Target, small ribosomal subunit protein bS6 from Candidatus Beckwithbacteria: MSSYELTLVFREDTKDAQSQAKTLVAGIIKTTKVWGVRDLAYPIMGQKRGNYFHLELELEPNQVAPLDKTIRQNDAILRHLLISQA

Starting antibody Fv: VH: QVQLQQSGPRLVRPSQTLSLTCAISGDSISNSSAAWSWIRQSPSRGLEWLGRTLYILAWINDYAVSVKSRITVNPDTSRNQFTLQLNSVTPEDTALYYCAREGARGGPYLLYLDYWGQGTLVTVSS VL: QSALTQPASVSGSPGQSITISCTGTSSDDVDYDYVSWYQQHPDKAPKVLLYEVSKRPSGVSSRFSGSKSGNTASLTISGLQAEDQADYHCSSLLSSHETVFGGGTKLTVL

The two are predicted to dock like this:
Amino acid sequence: MSSYELTLVFREDTKDAQSQAKTLVAGIIKTTKVWGVRDLAYPIMGQKRGNYFHLELELEPNQVAPLDKTIRQNDAILRHLLISQA
Amino acid sequence: QVQLQQSGPRLVRPSQTLSLTCAISGDSISNSSAAWSWIRQSPSRGLEWLGRTLYILAWINDYAVSVKSRITVNPDTSRNQFTLQLNSVTPEDTALYYCAREGARGGPYLLYLDYWGQGTLVTVSS
Amino acid sequence: QSALTQPASVSGSPGQSITISCTGTSSDDVDYDYVSWYQQHPDKAPKVLLYEVSKRPSGVSSRFSGSKSGNTASLTISGLQAEDQADYHCSSLLSSHETVFGGGTKLTVL
Repeated sequence: MSSYELTLVFREDTKDAQSQAKTLVAGIIKTTKVWGVRDLAYPIMGQKRGNYFHLELELEPNQVAPLDKTIRQNDAILRHLLISQA
Repeated sequence: QVQLQQSGPRLVRPSQTLSLTCAISGDSISNSSAAWSWIRQSPSRGLEWLGRTLYILAWINDYAVSVKSRITVNPDTSRNQFTLQLNSVTPEDTALYYCAREGARGGPYLLYLDYWGQGTLVTVSS
Repeated sequence: QSALTQPASVSGSPGQSITISCTGTSSDDVDYDYVSWYQQHPDKAPKVLLYEVSKRPSGVSSRFSGSKSGNTASLTISGLQAEDQADYHCSSLLSSHETVFGGGTKLTVL
């Protein structure tokens, strides 16, 4: 397994967003940081605010693309960034 | 080598909009390890943080409650600068205005103001 | 309204140590792990001395040290020098993501 960072921006009105964030990950979640609901300078998909989460993950290389795909298919997630930790 | 250069009018009439610009050299406004803030200073209120803009997957604004209804901080990535607009000013908005970089360590945790602009004294009077 | 309270003034003689306090006025909004301290000479912008309570940026003298206990952070200046005469400001982060400053402390070197 290798180390990754995942930053997620949920729609403000997402129920149980933290639980949804944790459920998305098939690998090991090392940490979850709640960065909170933040005002956006420019709306994203009509949303003036976004709910930010930051996760440190352990993933096998073959888990990265499926995770990215699952996130992109989730209509509650406005933006994401999944990067390796070197 | 980070430098912040302020510009904008120094006299503003009551009820008008105060507008200032802060140009950044030696760093990118889109640096996700930093935030870009406006602070003002007056004899009666000391240092007063007004608001910031920062980029984490999207542009985020945070504003002080005391000015939230009147303030806008806009990033301009093409010019590597950010602006302050403060609407409906009164003489109580007379202050020395600074822009500053807030250095972040470990994501969106804003830790301290490490580089400051030169300051612009803005007078609000008739 | 500021969530951080500082004494209005302190004084000391050259060579002495002095301490400036920064006390939270609301126990639930201020993050006391992220207190910063700034020095400001007349007609100059503030300059950071300490962050995260006790960490010094590169180029800041080891004469400046910081600590916290409960809801109070402290800046200590040892070996007081004439050029230390300035205003000193504490700051921290609120749970609302706002940055807040204390009211400032004028240090007079006698």

The site was a stretch of target beta sheet and an adjoining loop. CDR-H2 made most of the contacts: VH L57 sat against target T7, V9, R79, H80 and L81, VH I56 against W35 and Y52, and VH I60 against R38 and Y52. VH W59 and VH N61 formed backbone hydrogen bonds with target A41 and D39, respectively. CDR-H3 reached target W35, while target R38 touched VL H97 and formed a salt bridge with VH D62.

Binder residues are marked VH or VL and numbered sequentially along each chain; unmarked residues are the target's. All structures and affinity changes here came from a model's assessment of each predicted interface, and none was measured.

Step 1 was VH I56->W / VH I60->F / VH P108->V, and predicted affinity decreased sharply. The original three side chains had covered W35, R38 and Y52, but the variant could not be placed reliably. Two larger aromatics may have crowded the surface around Y52, though the loss of the CDR-H3 proline could also have mattered.

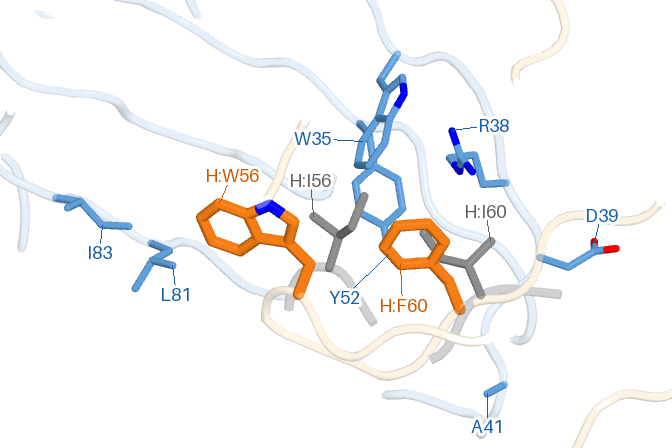
VH I60->F / VH I56->W near target W35, R38 and Y52, with old side chains in gray, new ones in orange and target residues in blue. Each close-up shows one of several predicted models, with close polar atoms joined by dashes; the description keeps to bonds found in a majority of the models.

Step 2, again from the starting design, was VH L57->V / VH W59->F / VH R105->P. Predicted affinity increased, making this the current lead. Valine reached the same patch as leucine. Phenylalanine kept the backbone bond to A41 but gave up Y42, while framework residue VH P75 settled against A41 and Y42, with a backbone hydrogen bond to the latter. The smaller ring plausibly let the framework approach. VH R52 also ceased to sit near the like-charged R38, and VH Y109 left W35. VH position 105 had no stable contact before or after.

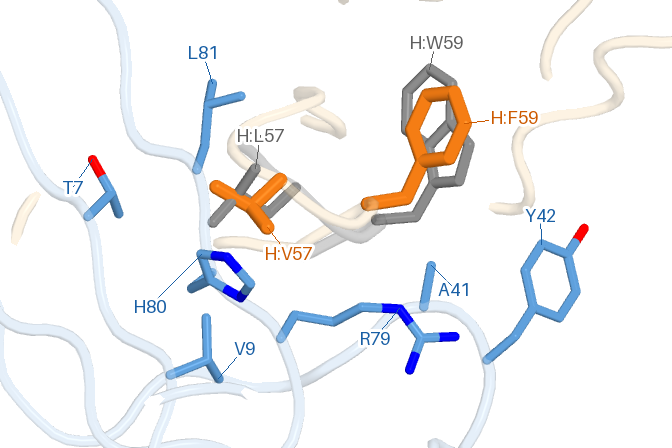
VH L57->V / VH W59->F with target T7, V9, A41, Y42 and L81.

Step 3 tried VH V57->I / VH F59->W / VL H97->F, which was expected to reduce affinity greatly. The VL phenylalanine added a contact with W35, but isoleucine lost V9. Tryptophan returned to Y42, VH P75 came off A41, and VH R52 was again close to R38, suggesting that the fit gained in step 2 had been partly undone.

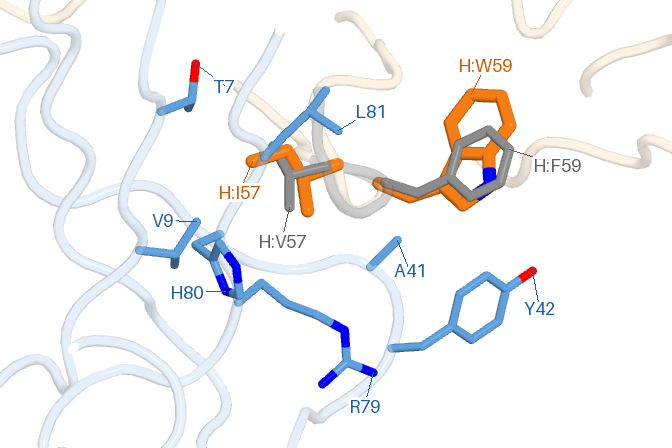
VH V57->I / VH F59->W beside target V9, A41, Y42 and L81.

With VH V57->I / VH F59->L / VL H97->L in step 4, predicted affinity fell steeply. In the current lead these positions met the patch around L81, the A41 backbone and R38. The variant had no dependable binding geometry, so although all three replacements looked modest, the damage could not be traced to a particular contact.

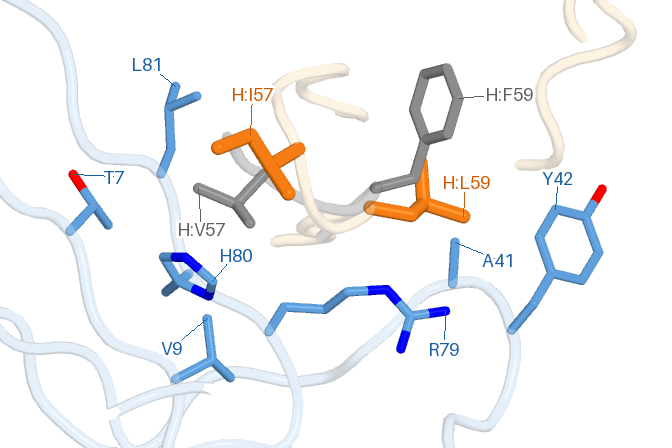
VH V57->I / VH F59->L overlaid on the earlier design's pose, near target A41, Y42 and L81.

Step 5 combined VH F59->W / VL Y34->E / VL L94->T and gave a large decrease in predicted affinity. Neither VL position engaged the target consistently. Tryptophan again lay against Y42, VH P75 lost its hold on both A41 and Y42, and VH R52 moved near R38. With VH Y109 back on W35, the interface resembled the starting one, which pointed to the bulky indole as the likely cause.

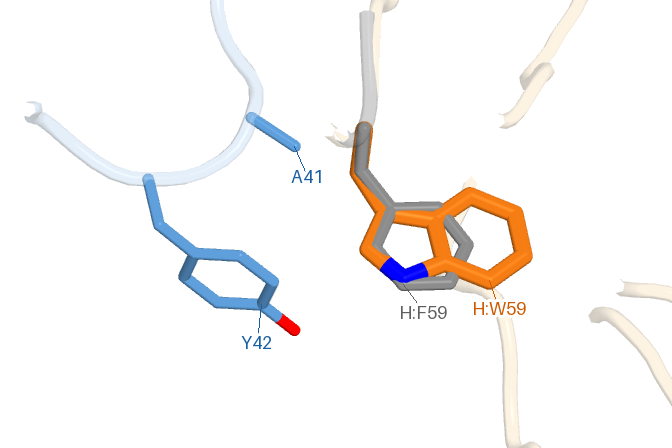
VH F59->W next to target A41 and Y42.

In step 6, VH A34->N / VH V57->I / VH F59->L was expected to weaken affinity severely. VH A34 had made no lasting contact, and the variant yielded no trustworthy complex. It shared both CDR-H2 mutations with step 4, so that pair, facing the L81 patch and A41, was the stronger suspect.

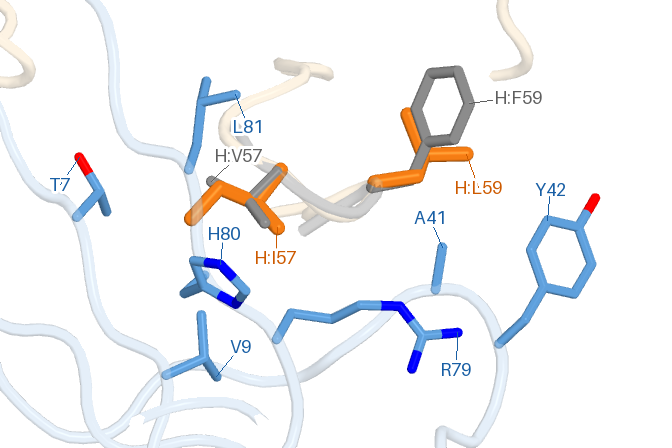
VH V57->I / VH F59->L among target T7, A41, Y42 and H80.

Step 7 introduced VH V57->P / VH I60->L / VL H97->E, and predicted affinity dropped far below the current lead's. VH I60 had touched R38, D39 and Y52, and VL H97 had rested on R38. Glutamate might seem a natural partner for that arginine, but the placement was too uncertain to show any pairing. Proline may also have strained CDR-H2.

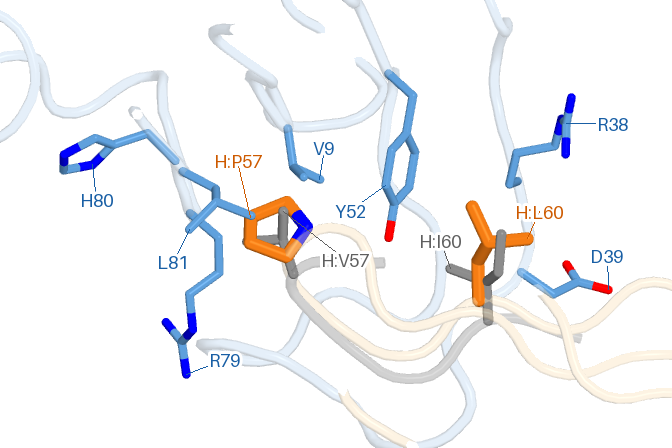
VH V57->P / VH I60->L with target R38, D39, Y52 and L81.

Step 8, VH A34->N / VH A104->S / VH Y109->D, was expected to enhance affinity, and all three mutations joined the current lead. None of these positions held a stable target contact before or after, so the contacts did not explain the gain. An effect on loop shape or overall charge was possible. VH A34->N was evidently acceptable here, adding to the suspicion on its companions in step 6.

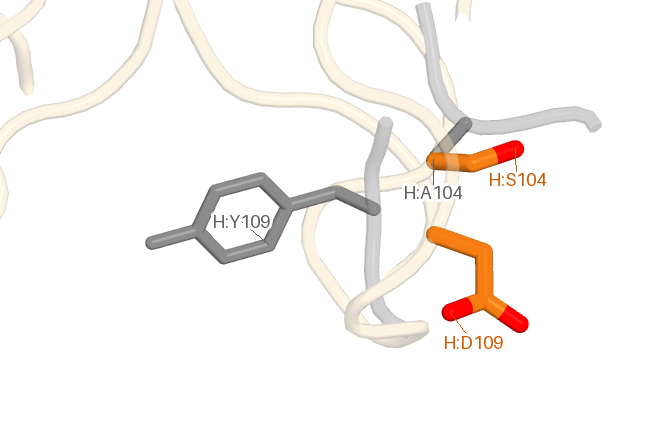
VH Y109->D / VH A104->S with the old binder overlaid on the new pose and no target residue near enough to draw.

Step 9 made VH G106->D / VL L94->T / VL H97->Y, and predicted affinity decreased. Tyrosine lay against R38 just as histidine had, and the other two positions remained without steady contacts. Nothing at the interface accounted for the loss or singled out one mutation.

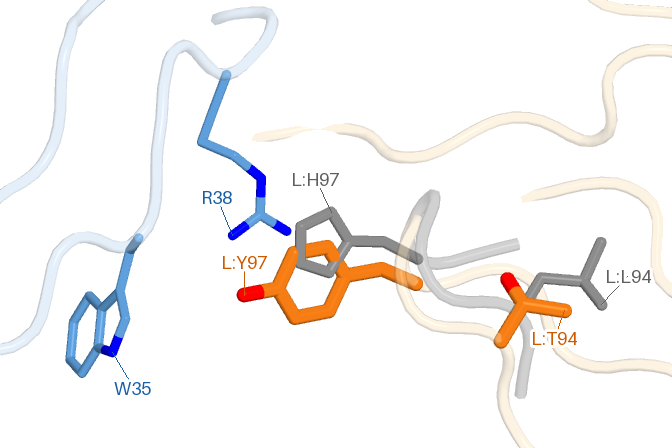
VL H97->Y / VL L94->T with target W35 and R38.

For step 10, VH V57->P / VL D29->V / VL H97->E, the predicted loss of affinity was large. Proline covered valine's patch and also reached V9, which the current lead no longer touched. Glutamate only grazed R38 and formed no salt bridge, and VL position 29 stayed out of contact. Losing the ring against R38 or constraining the CDR-H2 backbone could explain both this result and step 7.

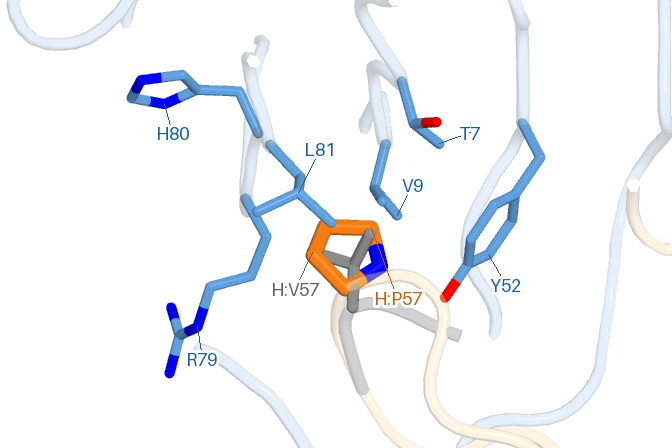
VH V57->P against target T7, V9, R79, H80 and L81.

Step 11 was VH I56->L / VH F59->L / VH I60->K. Predicted affinity decreased greatly, and the model found no convincing arrangement. The two isoleucines had supplied nonpolar contact with W35, Y52 and R38. Lysine would have brought a positive charge beside R38, a plausible penalty, although VH F59->L had already appeared in two similarly unsettled variants.

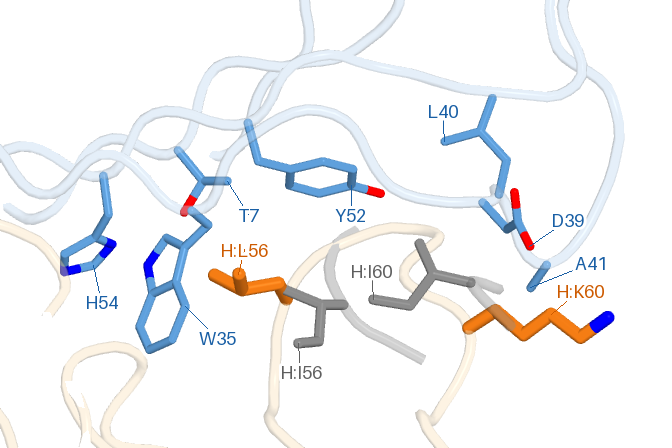
VH I60->K / VH I56->L near target W35, D39 and Y52.

In step 12, VH I56->R / VH N61->K / VL H97->W lowered predicted affinity. Arginine kept the W35 contact and the backbone hydrogen bond to Y52, but no longer packed against Y52. Lysine preserved the backbone bond to D39 while trading contact with A41 for D39 and L40, and tryptophan spanned W35 and R38. The new contacts apparently did not make up for the lost packing or the added positive charge.

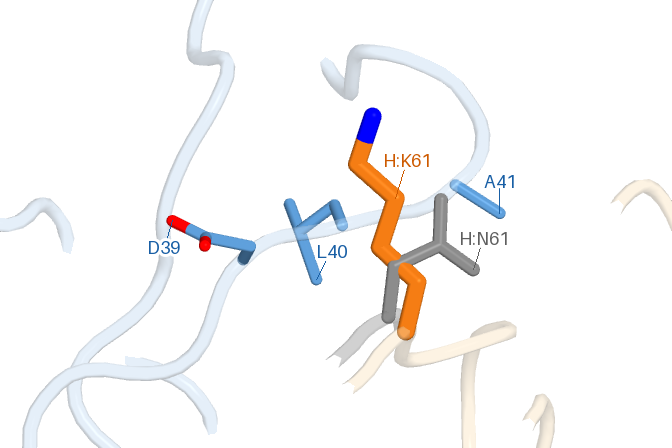
VH N61->K alongside target D39, L40 and A41.

Step 13 brought VH I56->L / VH V57->K / VH N61->Y and was expected to reduce affinity drastically. These positions had held W35 and Y52, the L81 patch, and D39 and A41; their new contacts could not be established. Lysine looked the least suitable, since it put a long cationic chain where a compact valine had met L81 and R79.

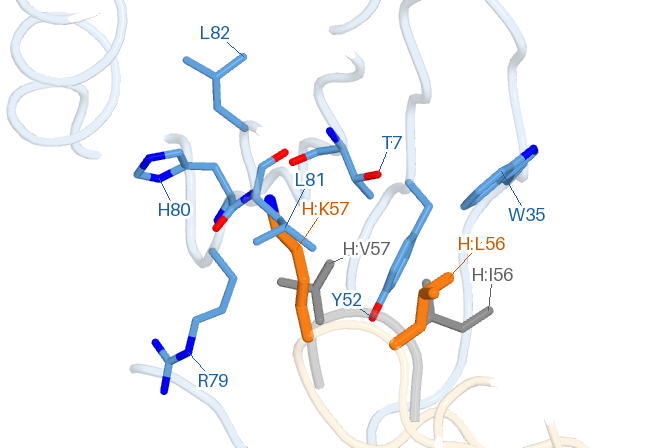
VH V57->K / VH I56->L superposed on the earlier design's pose, with target W35, Y52, R79 and L81.

Step 14 tested VH V57->I / VH F59->W / VL D31->N, with another steep decrease in predicted affinity. Isoleucine touched the same residues as valine, tryptophan kept the backbone bond to A41, and the VL position made no stable contact. The visible loss was VH P75 leaving A41, as in steps 3 and 5. This time tryptophan did not lie on Y42, so that contact alone could not explain the pattern.

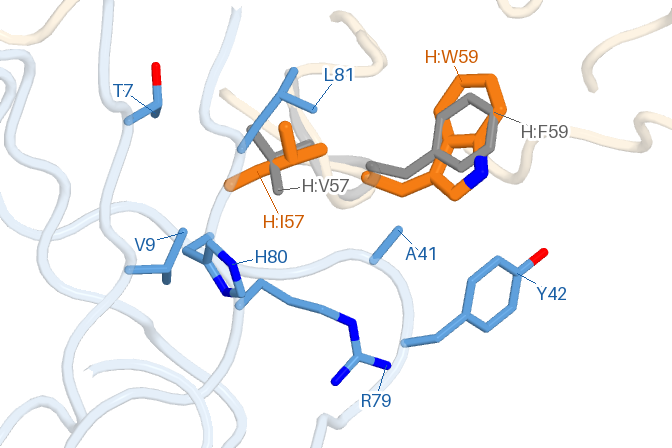
VH V57->I / VH F59->W with target T7, A41, Y42 and R79.

After VH F59->E / VH I60->R / VL H97->R in step 15, predicted affinity was much lower. No reliable complex emerged. VH I60 and VL H97 had both touched R38, so two arginines there probably repelled it, while glutamate replaced the aromatic ring near A41 with a charge.

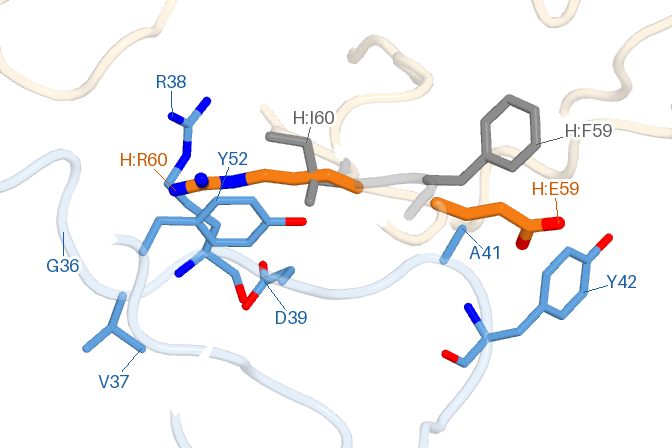
VH I60->R / VH F59->E laid over the earlier design's pose, near target R38, D39 and A41.

Step 16, VH V57->I / VH F59->W / VH I60->L, was expected to cut affinity heavily. Leucine kept R38 and Y52 and added L40, and VL H97 gained a hydrogen bond to the W35 backbone. Yet tryptophan was back on Y42, VH P75 lost A41, and VH R52 sat near R38. Extra contacts seemed unable to offset that recurring arrangement.

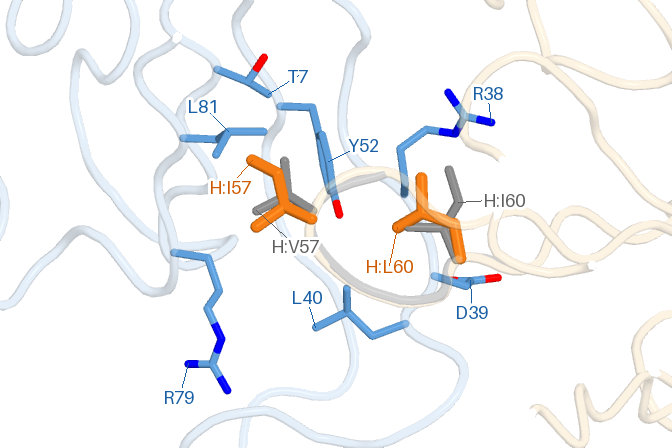
VH V57->I / VH I60->L beside target R38, L40, Y52 and L81.

Step 17 was VH N31->S / VH G103->S / VL H97->Y. Predicted affinity increased, and the variant became the current lead. Tyrosine retained the contact with R38, where an aromatic ring can interact favorably with arginine, and neither serine engaged the target steadily. The same tyrosine had accompanied a decrease in step 9, however, so it could not be credited alone, and the contacts left the difference unexplained.

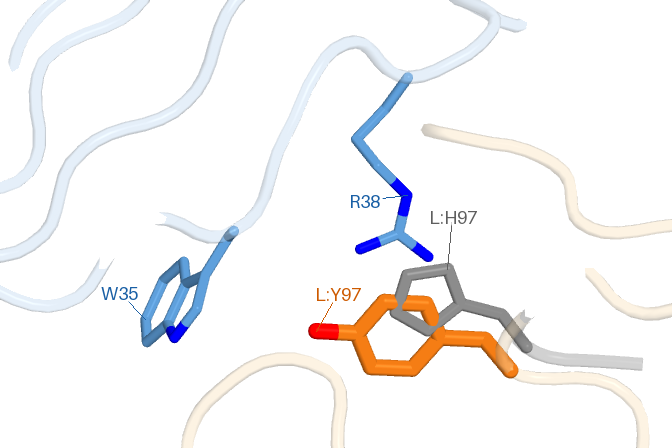
VL H97->Y next to target W35 and R38.

The best design overall came from step 17 and carried the mutations of steps 2, 8 and 17. Its predicted affinity was far above that of the starting Fv, and its interface was modelled with confidence.

Final Fv: VH: QVQLQQSGPRLVRPSQTLSLTCAISGDSISSSSNAWSWIRQSPSRGLEWLGRTLYIVAFINDYAVSVKSRITVNPDTSRNQFTLQLNSVTPEDTALYYCARESSPGGPDLLYLDYWGQGTLVTVSS VL: QSALTQPASVSGSPGQSITISCTGTSSDDVDYDYVSWYQQHPDKAPKVLLYEVSKRPSGVSSRFSGSKSGNTASLTISGLQAEDQADYHCSSLLSSYETVFGGGTKLTVL

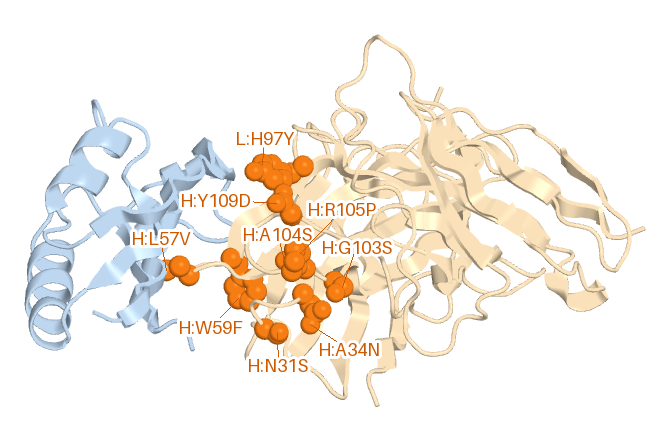
The whole final complex, with the target in pale blue, the binder in pale orange and side chains that differ from the start as orange spheres.

For this target, the predictions favored a closely fitting CDR-H2: isoleucine at VH 56 against W35 and Y52, a compact valine at VH 57 against T7, R79, H80 and L81, and isoleucine at VH 60 against R38 and Y52. Backbone hydrogen bonds from VH F59 to A41 and VH N61 to D39 anchored the loop, and phenylalanine appeared to leave room for VH P75 on A41 and Y42. VH P108 covered W35, while R38 took a salt bridge from VH D62 and a ring at VL 97, tyrosine in the best design.

The predictions disfavored variants with tryptophan, leucine or glutamate at VH 59, isoleucine, proline or lysine at VH 57, any tested replacement at VH 56 or VH 60, or added positive charge near R38. Because mutations always came in groups, these preferences were inferences. Once the core fitted, the favored variants left CDR-H2 alone and changed the loops around it.